Interface mutations in a minibinder against a DUF596 domain-containing protein

The starting design is a 79-residue minibinder that lays its second and third helices against a DUF596 domain-containing protein from Gammaproteobacteria. Every effect on binding described here, like every structure, is computed rather than measured.

Target sequence: MLLCCRDSEEFKEIVEWSQGLAVDALWLSVCKTFSCEGYNDRKRIFLQVLAELILEGRVFLANGDRLKGDVVEQIAAFDSAWPAEQDTDEALFWITKDGVSWVPGGLVWVYKDGTEVWT

Starting design: QPEFLQKFYEALEKGLSKEELEEELLELIKVEREEKEEFKEQLRNNPDKEKRKEIIEEYKELYEEMRELDYAFVKKLRQ

Predicted complex (target, then binder):
Amino acid sequence: MLLCCRDSEEFKEIVEWSQGLAVDALWLSVCKTFSCEGYNDRKRIFLQVLAELILEGRVFLANGDRLKGDVVEQIAAFDSAWPAEQDTDEALFWITKDGVSWVPGGLVWVYKDGTEVWT
Amino acid sequence: QPEFLQKFYEALEKGLSKEELEEELLELIKVEREEKEEFKEQLRNNPDKEKRKEIIEEYKELYEEMRELDYAFVKKLRQ
């Protein structure tokens, strides 16, 4: 079981390095923290982390407007849009190598004081 | 390094409080979002494959610089 709890040390490390930053920082933090895992396992972990952040109300996804649907629907949308590994840009993550923006929405971080940081 | 980023490099040297560092990082993120929106606009306005490749490569260089700055701020905030 690679990541199953929002209280895990891996989850805390991922959030500490990526909070407030764009979705590619979240991906890179997962990749760094789980560098010994294969791509598909890192993808699964990323989606679990994203789901937890949405469930906790620490993040929402937006594409101009907040994405509709519950967390399951939003993660499914993210998973469905995710390109083949060979087509993703290593540096930017959120676009394909030919410049197509594929993520359903960008991260909006919600802080305890109600501040929203749109990335 | 781009000149509009120079103030952020300088801020890292100033011995700012954690609250001041947080404010500077938020401003940096705002600048990054503005640059990303401009990049997307450049792609929409340039359907030519070779021009798009140039736009993407230039943006990647800028973005890597901005990401290094993000991590420098995060590192200081962790301390």
């Amino acid at each position: 079981m690679l990541l199953c709890c929002r209280d895990s040390e891996e989850f805390k490390e991922i959030v500490e390095w990526s909070q407030g930053l764009a979705v590619d920082a979240l991906w890179l933090s997962v990749c760094k923290t789980f560098s010994c895992e294969g791509y598909n396992d890192r993808k699964r972990i990323f989606l679990q982390v994203l789901a937890e952040l949405i469930l906790e109300g620490r993040v929402f996804l937006a594409n101009g407007d907040r994405l509709k649907g519950d967390v399951v629907e939003q993660i499914a949308a993210f998973d469905s849009a995710w390109p083949a590994e060979q087509d993703t840009d290593e540096a930017l993550f959120w676009i394909t190598k030919d410049g197509v923006s594929w993520v359903p929405g960008g991260l909006v971080w919600v802080y305890k004081d109600g501040t929203e940081v749109w990335t | 390094q781009p000149e509009f980023l120079q103030k952020f490099y300088e801020a890292l040297e100033k011995g700012l409080s954690k609250e001041e560092l947080e404010e500077e990082l938020l401003e940096l993120i705002k600048v990054e979002r503005e640059e990303k929106e401009e990049f997307k606009e450049q792609l929409r306005n340039n359907p030519d494959k070779e021009k798009r490749k140039e736009i993407i490569e230039e943006y990647k260089e800028l973005y890597e610089e901005m990401r290094e700055l993000d991590y420098a701020f995060v590192k200081k905030l962790r301390q």

Binder helix 2 runs past target Val117, Trp118 and Thr119 to the loop bearing Trp94 and Ile95. Helix 3 crosses target Leu92, Leu21 and Trp17 and forms salt bridges with target Asp89, Asp24, Glu13 and Glu16. Each variant mutates the template, the best binder design so far, and is compared with it.

Lys40Phe/Tyr71Phe outperforms the starting design in silico and becomes the template. In helix 2, Lys40 touches only target Trp94, whereas Phe40 also reaches Ile95 and Ser101. In helix 3, Tyr71 merely grazes the target, but Phe71 settles against its Trp17, Leu21 and Ala25. Both rings plausibly suit these largely nonpolar patches, though their contributions cannot be separated.

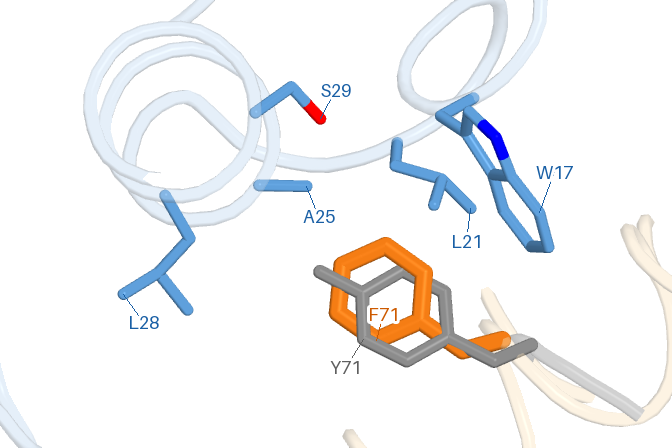
Tyr71Phe near target Trp17, Leu21, Ala25 and Leu28, with the old side chain gray, the new one orange and target residues blue. Dashes in these pictures mark polar contacts in a single prediction; some don't hold up in repeat predictions, and the text doesn't count them.

Lys36Leu/Val74Tyr scores far below the template. Leu36, in helix 2, keeps the lysine's contact with target Trp94. Tyr74, in helix 3, stays on target Trp17, adds Leu21 and hydrogen-bonds to the Gln19 backbone. However, binder Phe40 leaves target Ile95 and binder Tyr59 leaves target Trp94, so the new contacts may come at the expense of the fit elsewhere.

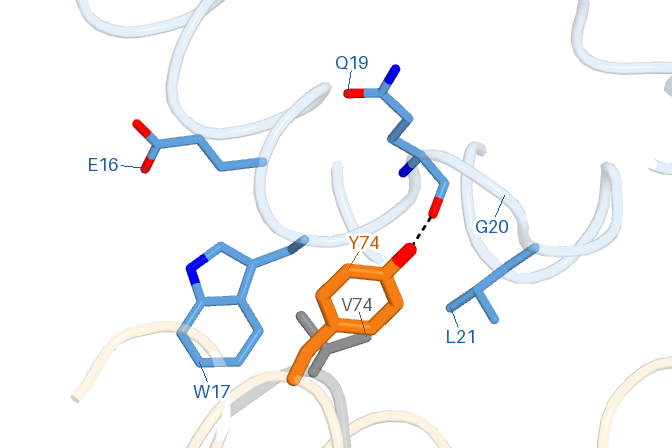
Val74Tyr beside target Trp17, Gln19 and Leu21.

With Asp70Glu/Phe71Ile, predicted affinity decreases sharply. Glu70 rests on target Leu21 as the aspartate does, but Ile71 keeps none of the ring's steady contacts, and binder Arg67 loses its salt bridge to target Asp24. A shorter, branched side chain probably cannot span the patch beneath position 71.

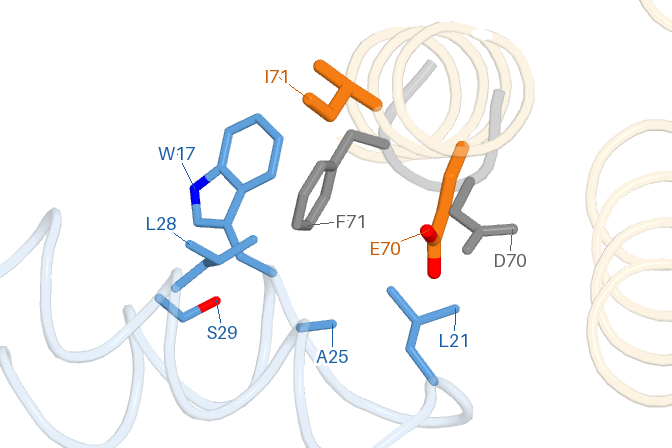
Phe71Ile and Asp70Glu with target Trp17, Leu21, Ala25 and Leu28.

Arg33Tyr/Tyr63Arg comes out ahead in the prediction, and both mutations join the template. Tyr33, in helix 2, takes over the arginine's contacts with target Trp118 and Thr119. In helix 3, Arg63 turns a hydrogen bond with target Asp24 into a salt bridge while still lying against target Leu92 and Trp94. Binder Lys36 also gains a hydrogen bond to the backbone of target Thr119. Pairing charges while retaining packing may explain the gain, but neither mutation is tested alone.

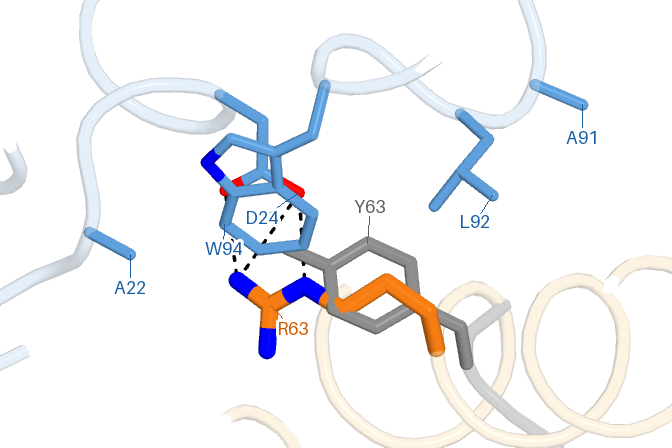
Tyr63Arg among target Asp24, Leu92 and Trp94.

Ile29Asn/Phe71Val underperforms the new template in silico. Position 29, in helix 2, trades nonpolar contact with target Leu21 for a hydrogen bond to the target's Gly20 backbone. Val71 only brushes target Trp17, where phenylalanine covers Trp17, Leu21, Ala25 and Leu28. As with isoleucine, the result suggests that this patch needs the ring.

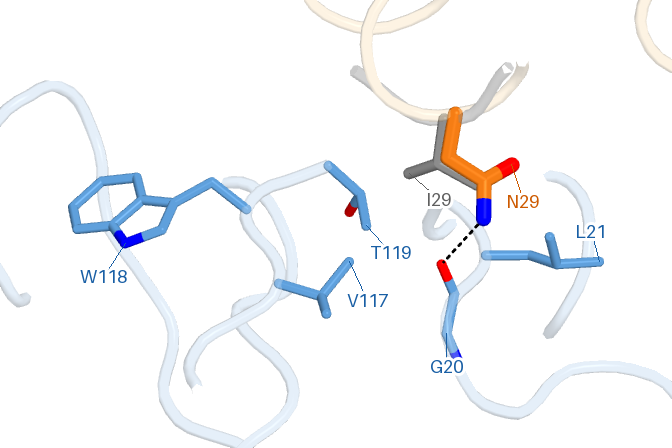
Ile29Asn next to target Gly20 and Leu21.

Lys60His/Val74Ile comes out behind in the prediction. His60, in helix 3, remains against target Ala91 and Leu92 but lacks the lysine's salt bridge to Asp89, as expected of a shorter, mostly neutral side chain. Ile74 touches target Leu21 as well as Trp17, while binder Phe71 slips off target Leu28. Either mutation could carry the cost.

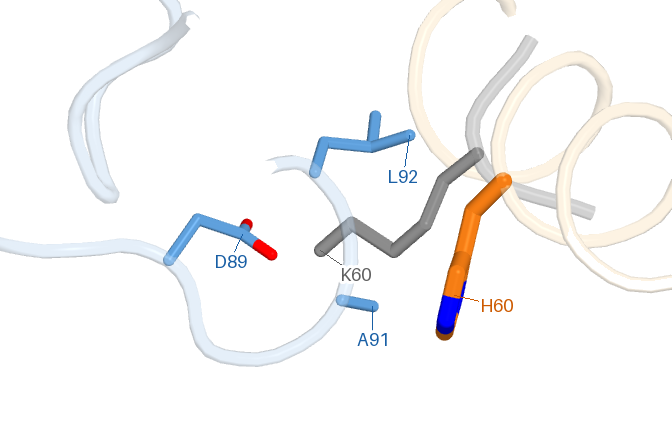
Lys60His with target Asp89, Ala91 and Leu92.

Tyr59Phe/Arg67Asn scores about level with the template and is not carried forward. Phe59, in helix 3, preserves the contacts with target Leu92 and Trp94, suggesting that the hydroxyl is dispensable. Asn67 still touches target Leu28 and offers target Asp24 a hydrogen bond in place of a salt bridge, which may suffice with binder Arg63 pairing the same acid.

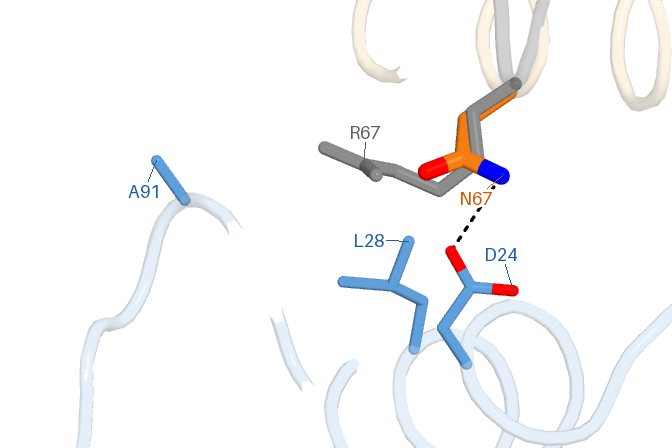
Arg67Asn near target Asp24, Leu28 and Ala91.

Phe39Met/Arg78Lys leaves predicted affinity essentially unchanged, and the template stands. In helix 2, methionine, also hydrophobic, replaces the ring against target Ile95. At the end of helix 3, Lys78 keeps contact with target Trp17 and the salt bridge to Glu16, giving up the one to Glu13 at no evident cost.

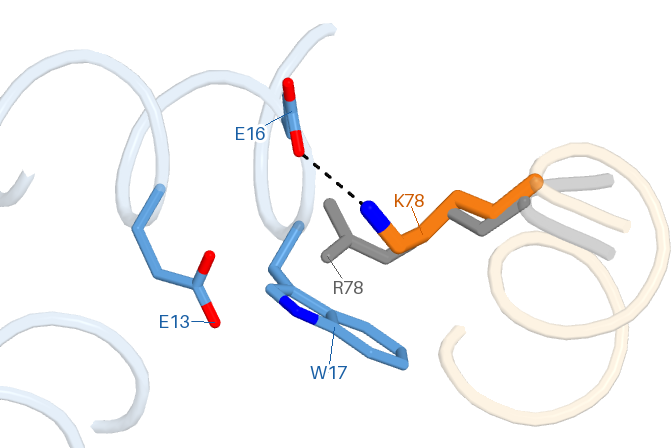
Arg78Lys alongside target Glu13, Glu16 and Trp17.

Ile56Ala/Asp70Glu scores below the template. Position 56, in helix 3, only skims target Leu92 and Ile95 before and after, and Glu70 stays on target Leu21, so the direct contacts explain little. Elsewhere, binder Phe40 loses target Ile95 and binder Phe71 loses target Leu21, hinting at a shift in how the helices sit.

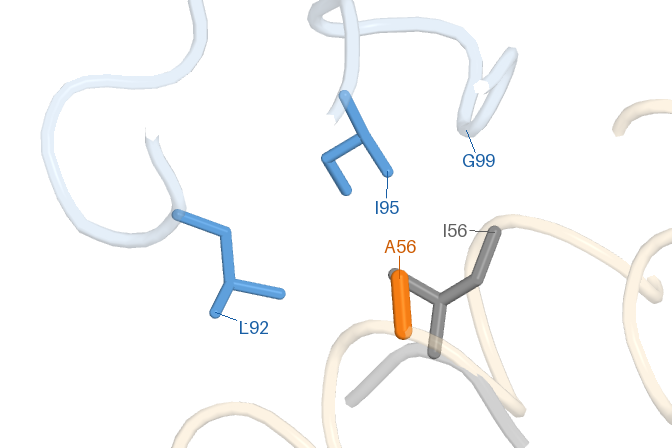
Ile56Ala with target Leu92, Ile95 and Gly99.

Ile29Val/Arg67Leu performs much like the template in silico and is not retained. The smaller Val29 loosens the isoleucine's contact with target Leu21. Leu67 lies against target Asp24, Ala25 and Leu28, without the arginine's salt bridge to Asp24 or its hydrogen bond to the Ala91 backbone. Nonpolar packing may make up for those polar links.

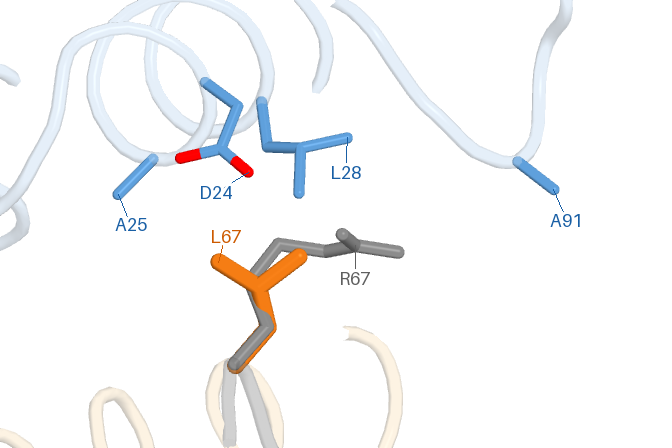
Arg67Leu beside target Asp24, Ala25, Leu28 and Ala91.

For Lys36Phe/Tyr59Ile, predicted affinity decreases greatly, and the binder cannot be placed reliably on the target. In the template, both residues touch target Trp94, Tyr59 also meets target Leu92, and Lys36 hydrogen-bonds to the backbone of target Thr119. A phenylalanine side chain cannot make that bond and isoleucine lacks a broad ring, but these explanations rest on the old contacts alone.

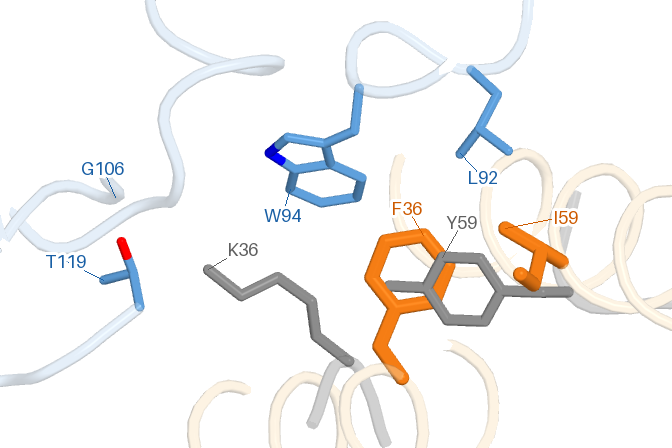
Lys36Phe and Tyr59Ile laid onto the template's pose, near target Leu92, Trp94 and Thr119.

Tyr33Leu/Phe39Glu comes out far behind in the prediction, and its position on the target is uncertain. The template's Tyr33 covers target Trp118 and Thr119, and its Phe39 rests on target Ile95. A charge beside that isoleucine is likely unfavorable, and leucine may be a poor substitute for a ring against tryptophan, though no dependable structure confirms either idea.

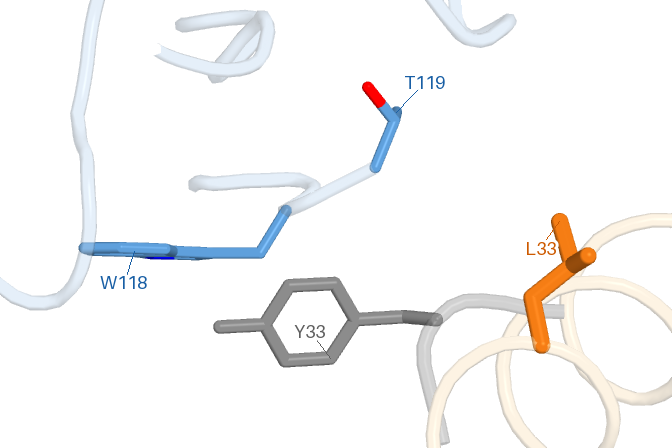
Tyr33Leu laid onto the template's pose, beside target Trp118 and Thr119.

Phe40Tyr/Arg63Lys underperforms the template in silico. Where Phe40 sits against target Trp94 and Ile95, Tyr40 makes only glancing contact with Trp94 and Ser101. Lys63 holds the salt bridge to target Asp24 and the contact with Leu92 but loses Trp94. Both mutations thus draw away from the same tryptophan, which may account for the decline.

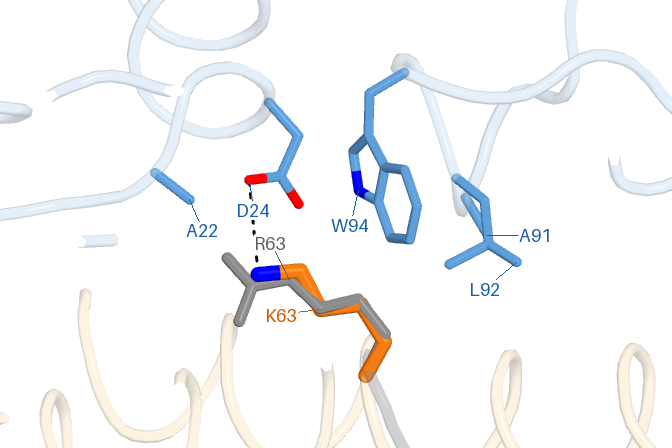
Arg63Lys among target Asp24, Leu92 and Trp94.

With Ile29Val/Gln42Lys, predicted affinity holds roughly steady, and the template is kept. Val29 again only grazes target Leu21 and the residues around it, while position 42, farther along helix 2, has no lasting target contact as either glutamine or lysine. The isoleucine's closer packing appears to contribute little.

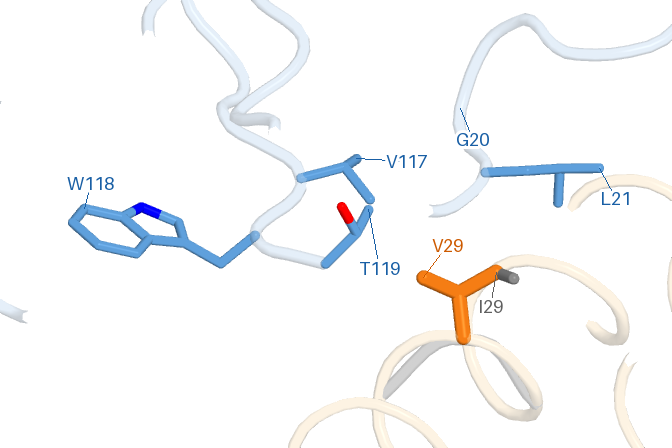
Ile29Val near target Gly20, Leu21 and Val117.

Phe39Tyr/Arg63Lys scores below the template. Tyr39 gives up the phenylalanine's contact with target Ile95, whereas Lys63 keeps the arginine's partners, target Asp24, Leu92 and Trp94. As in the other Lys63 variant, binder Arg67 loses its packing against target Asp24 and binder Phe71 leaves target Leu28. Lysine may supply the charge without supporting the neighboring fit.

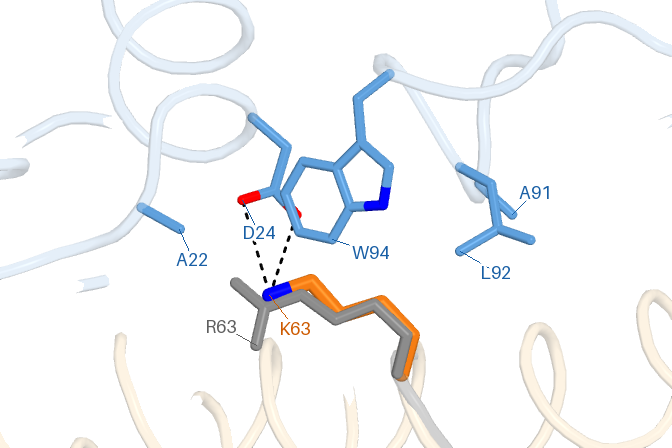
Arg63Lys with target Ala22, Asp24, Leu92 and Trp94.

Glu58Asn/Lys75Glu comes out about even in the prediction and is not adopted. Both sites lie in helix 3, where position 58 makes no steady target contact before or after. Glu75 leans on target Trp17 as the lysine does, so this contact probably depends on the side chain's carbon atoms more than on its charge.

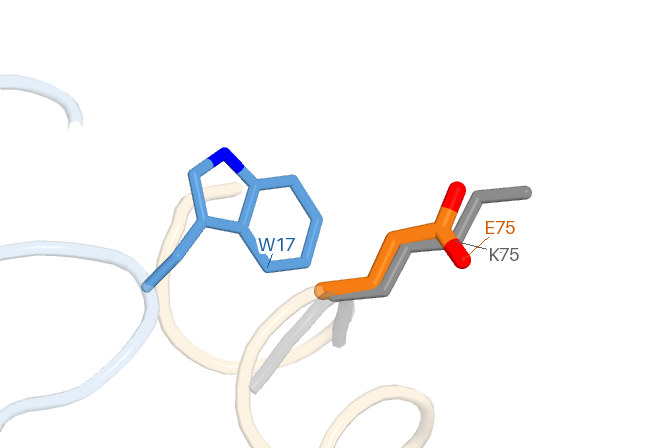
Lys75Glu beside target Trp17.

Leu26Asn/Arg67Lys scores on a par with the template, which stays in place. Asn26, in helix 2, drops the leucine's contact with target Val117. Lys67 still lies against target Asp24 and Leu28 but forms neither the salt bridge nor the hydrogen bond to the Ala91 backbone. None of these lost interactions seems essential.

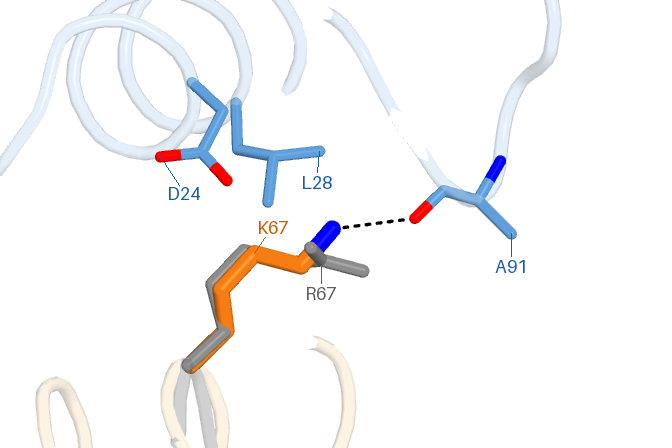
Arg67Lys near target Asp24, Leu28 and Ala91.

Tyr33Phe/Phe39Tyr roughly matches the template in silico and does not replace it. Phe33 retains the contacts with target Trp118 and Thr119, suggesting that the ring matters more than its hydroxyl. Tyr39 again leaves target Ile95, but binder Tyr59 now reaches that residue and hydrogen-bonds to target Trp94, perhaps compensating. Tolerance of Tyr39 here points tentatively to Lys63 as the liability in Phe39Tyr/Arg63Lys.

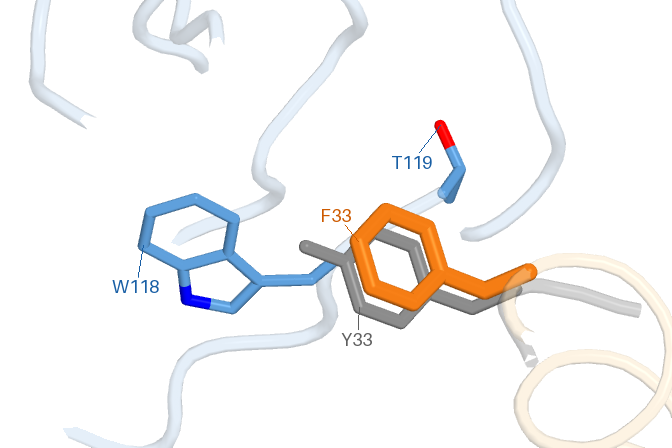
Tyr33Phe alongside target Trp118 and Thr119.

For Tyr33Trp/Glu64Phe, predicted affinity is about the same, and the template remains. Trp33 meets target Trp118 and Thr119 as tyrosine does, consistent with a site that accepts aromatic rings of different sizes. In helix 3, Glu64 only brushes target Ala91, and Phe64 finds no stable partner on the target.

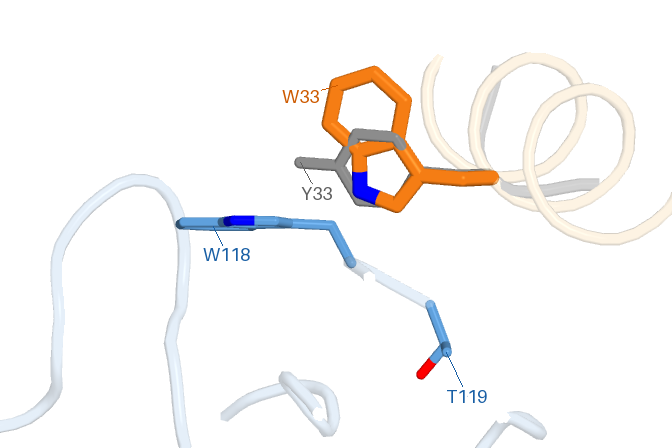
Tyr33Trp with target Trp118 and Thr119.

The best design overall carries Arg33Tyr/Lys40Phe/Tyr63Arg/Tyr71Phe. It scores far above the starting design, and its interface is predicted with confidence.

Final design: QPEFLQKFYEALEKGLSKEELEEELLELIKVEYEEKEEFFEQLRNNPDKEKRKEIIEEYKELREEMRELDFAFVKKLRQ

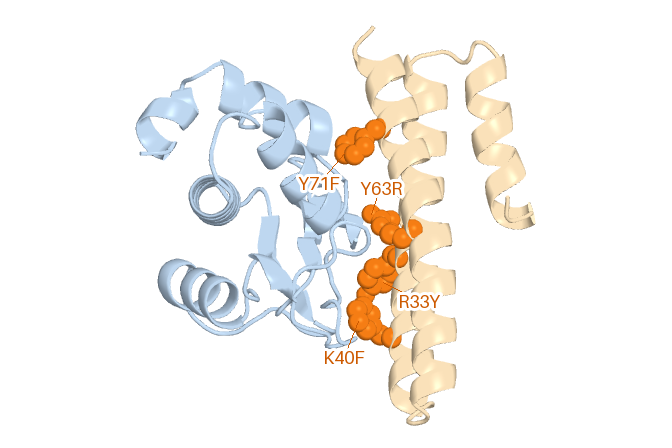
The final complex, with the target pale blue, the binder pale orange and the side chains that differ from the start as orange spheres.

The predictions favor a binder that covers two nonpolar patches and pairs the acids near them. At the first patch, formed by target Trp17, Leu21, Ala25 and Leu28, they prefer phenylalanine at binder position 71, flanked by the compact Asp70 and Val74. At the second, around target Leu92, Trp94 and Ile95, they favor phenylalanine at binder position 40, an aromatic ring at 59 and a large uncharged residue at 39. They also favor binder Arg63 against target Asp24, binder Lys60 against target Asp89, binder Lys36 between target Trp94 and Thr119, and tyrosine, phenylalanine or tryptophan at binder position 33 against target Trp118. Binder positions 26, 42, 58, 64, 67 and 75 tolerate the substitutions tried, as do 29 for valine and 78 for lysine.

Because every variant pairs two mutations, the cautions are inferences. The predictions disfavor branched aliphatic residues at binder positions 59 and 71, larger side chains at 70 and 74, hydrophobic replacements for Lys36, histidine at 60, lysine at 63, and leucine at 33 combined with an acid at 39.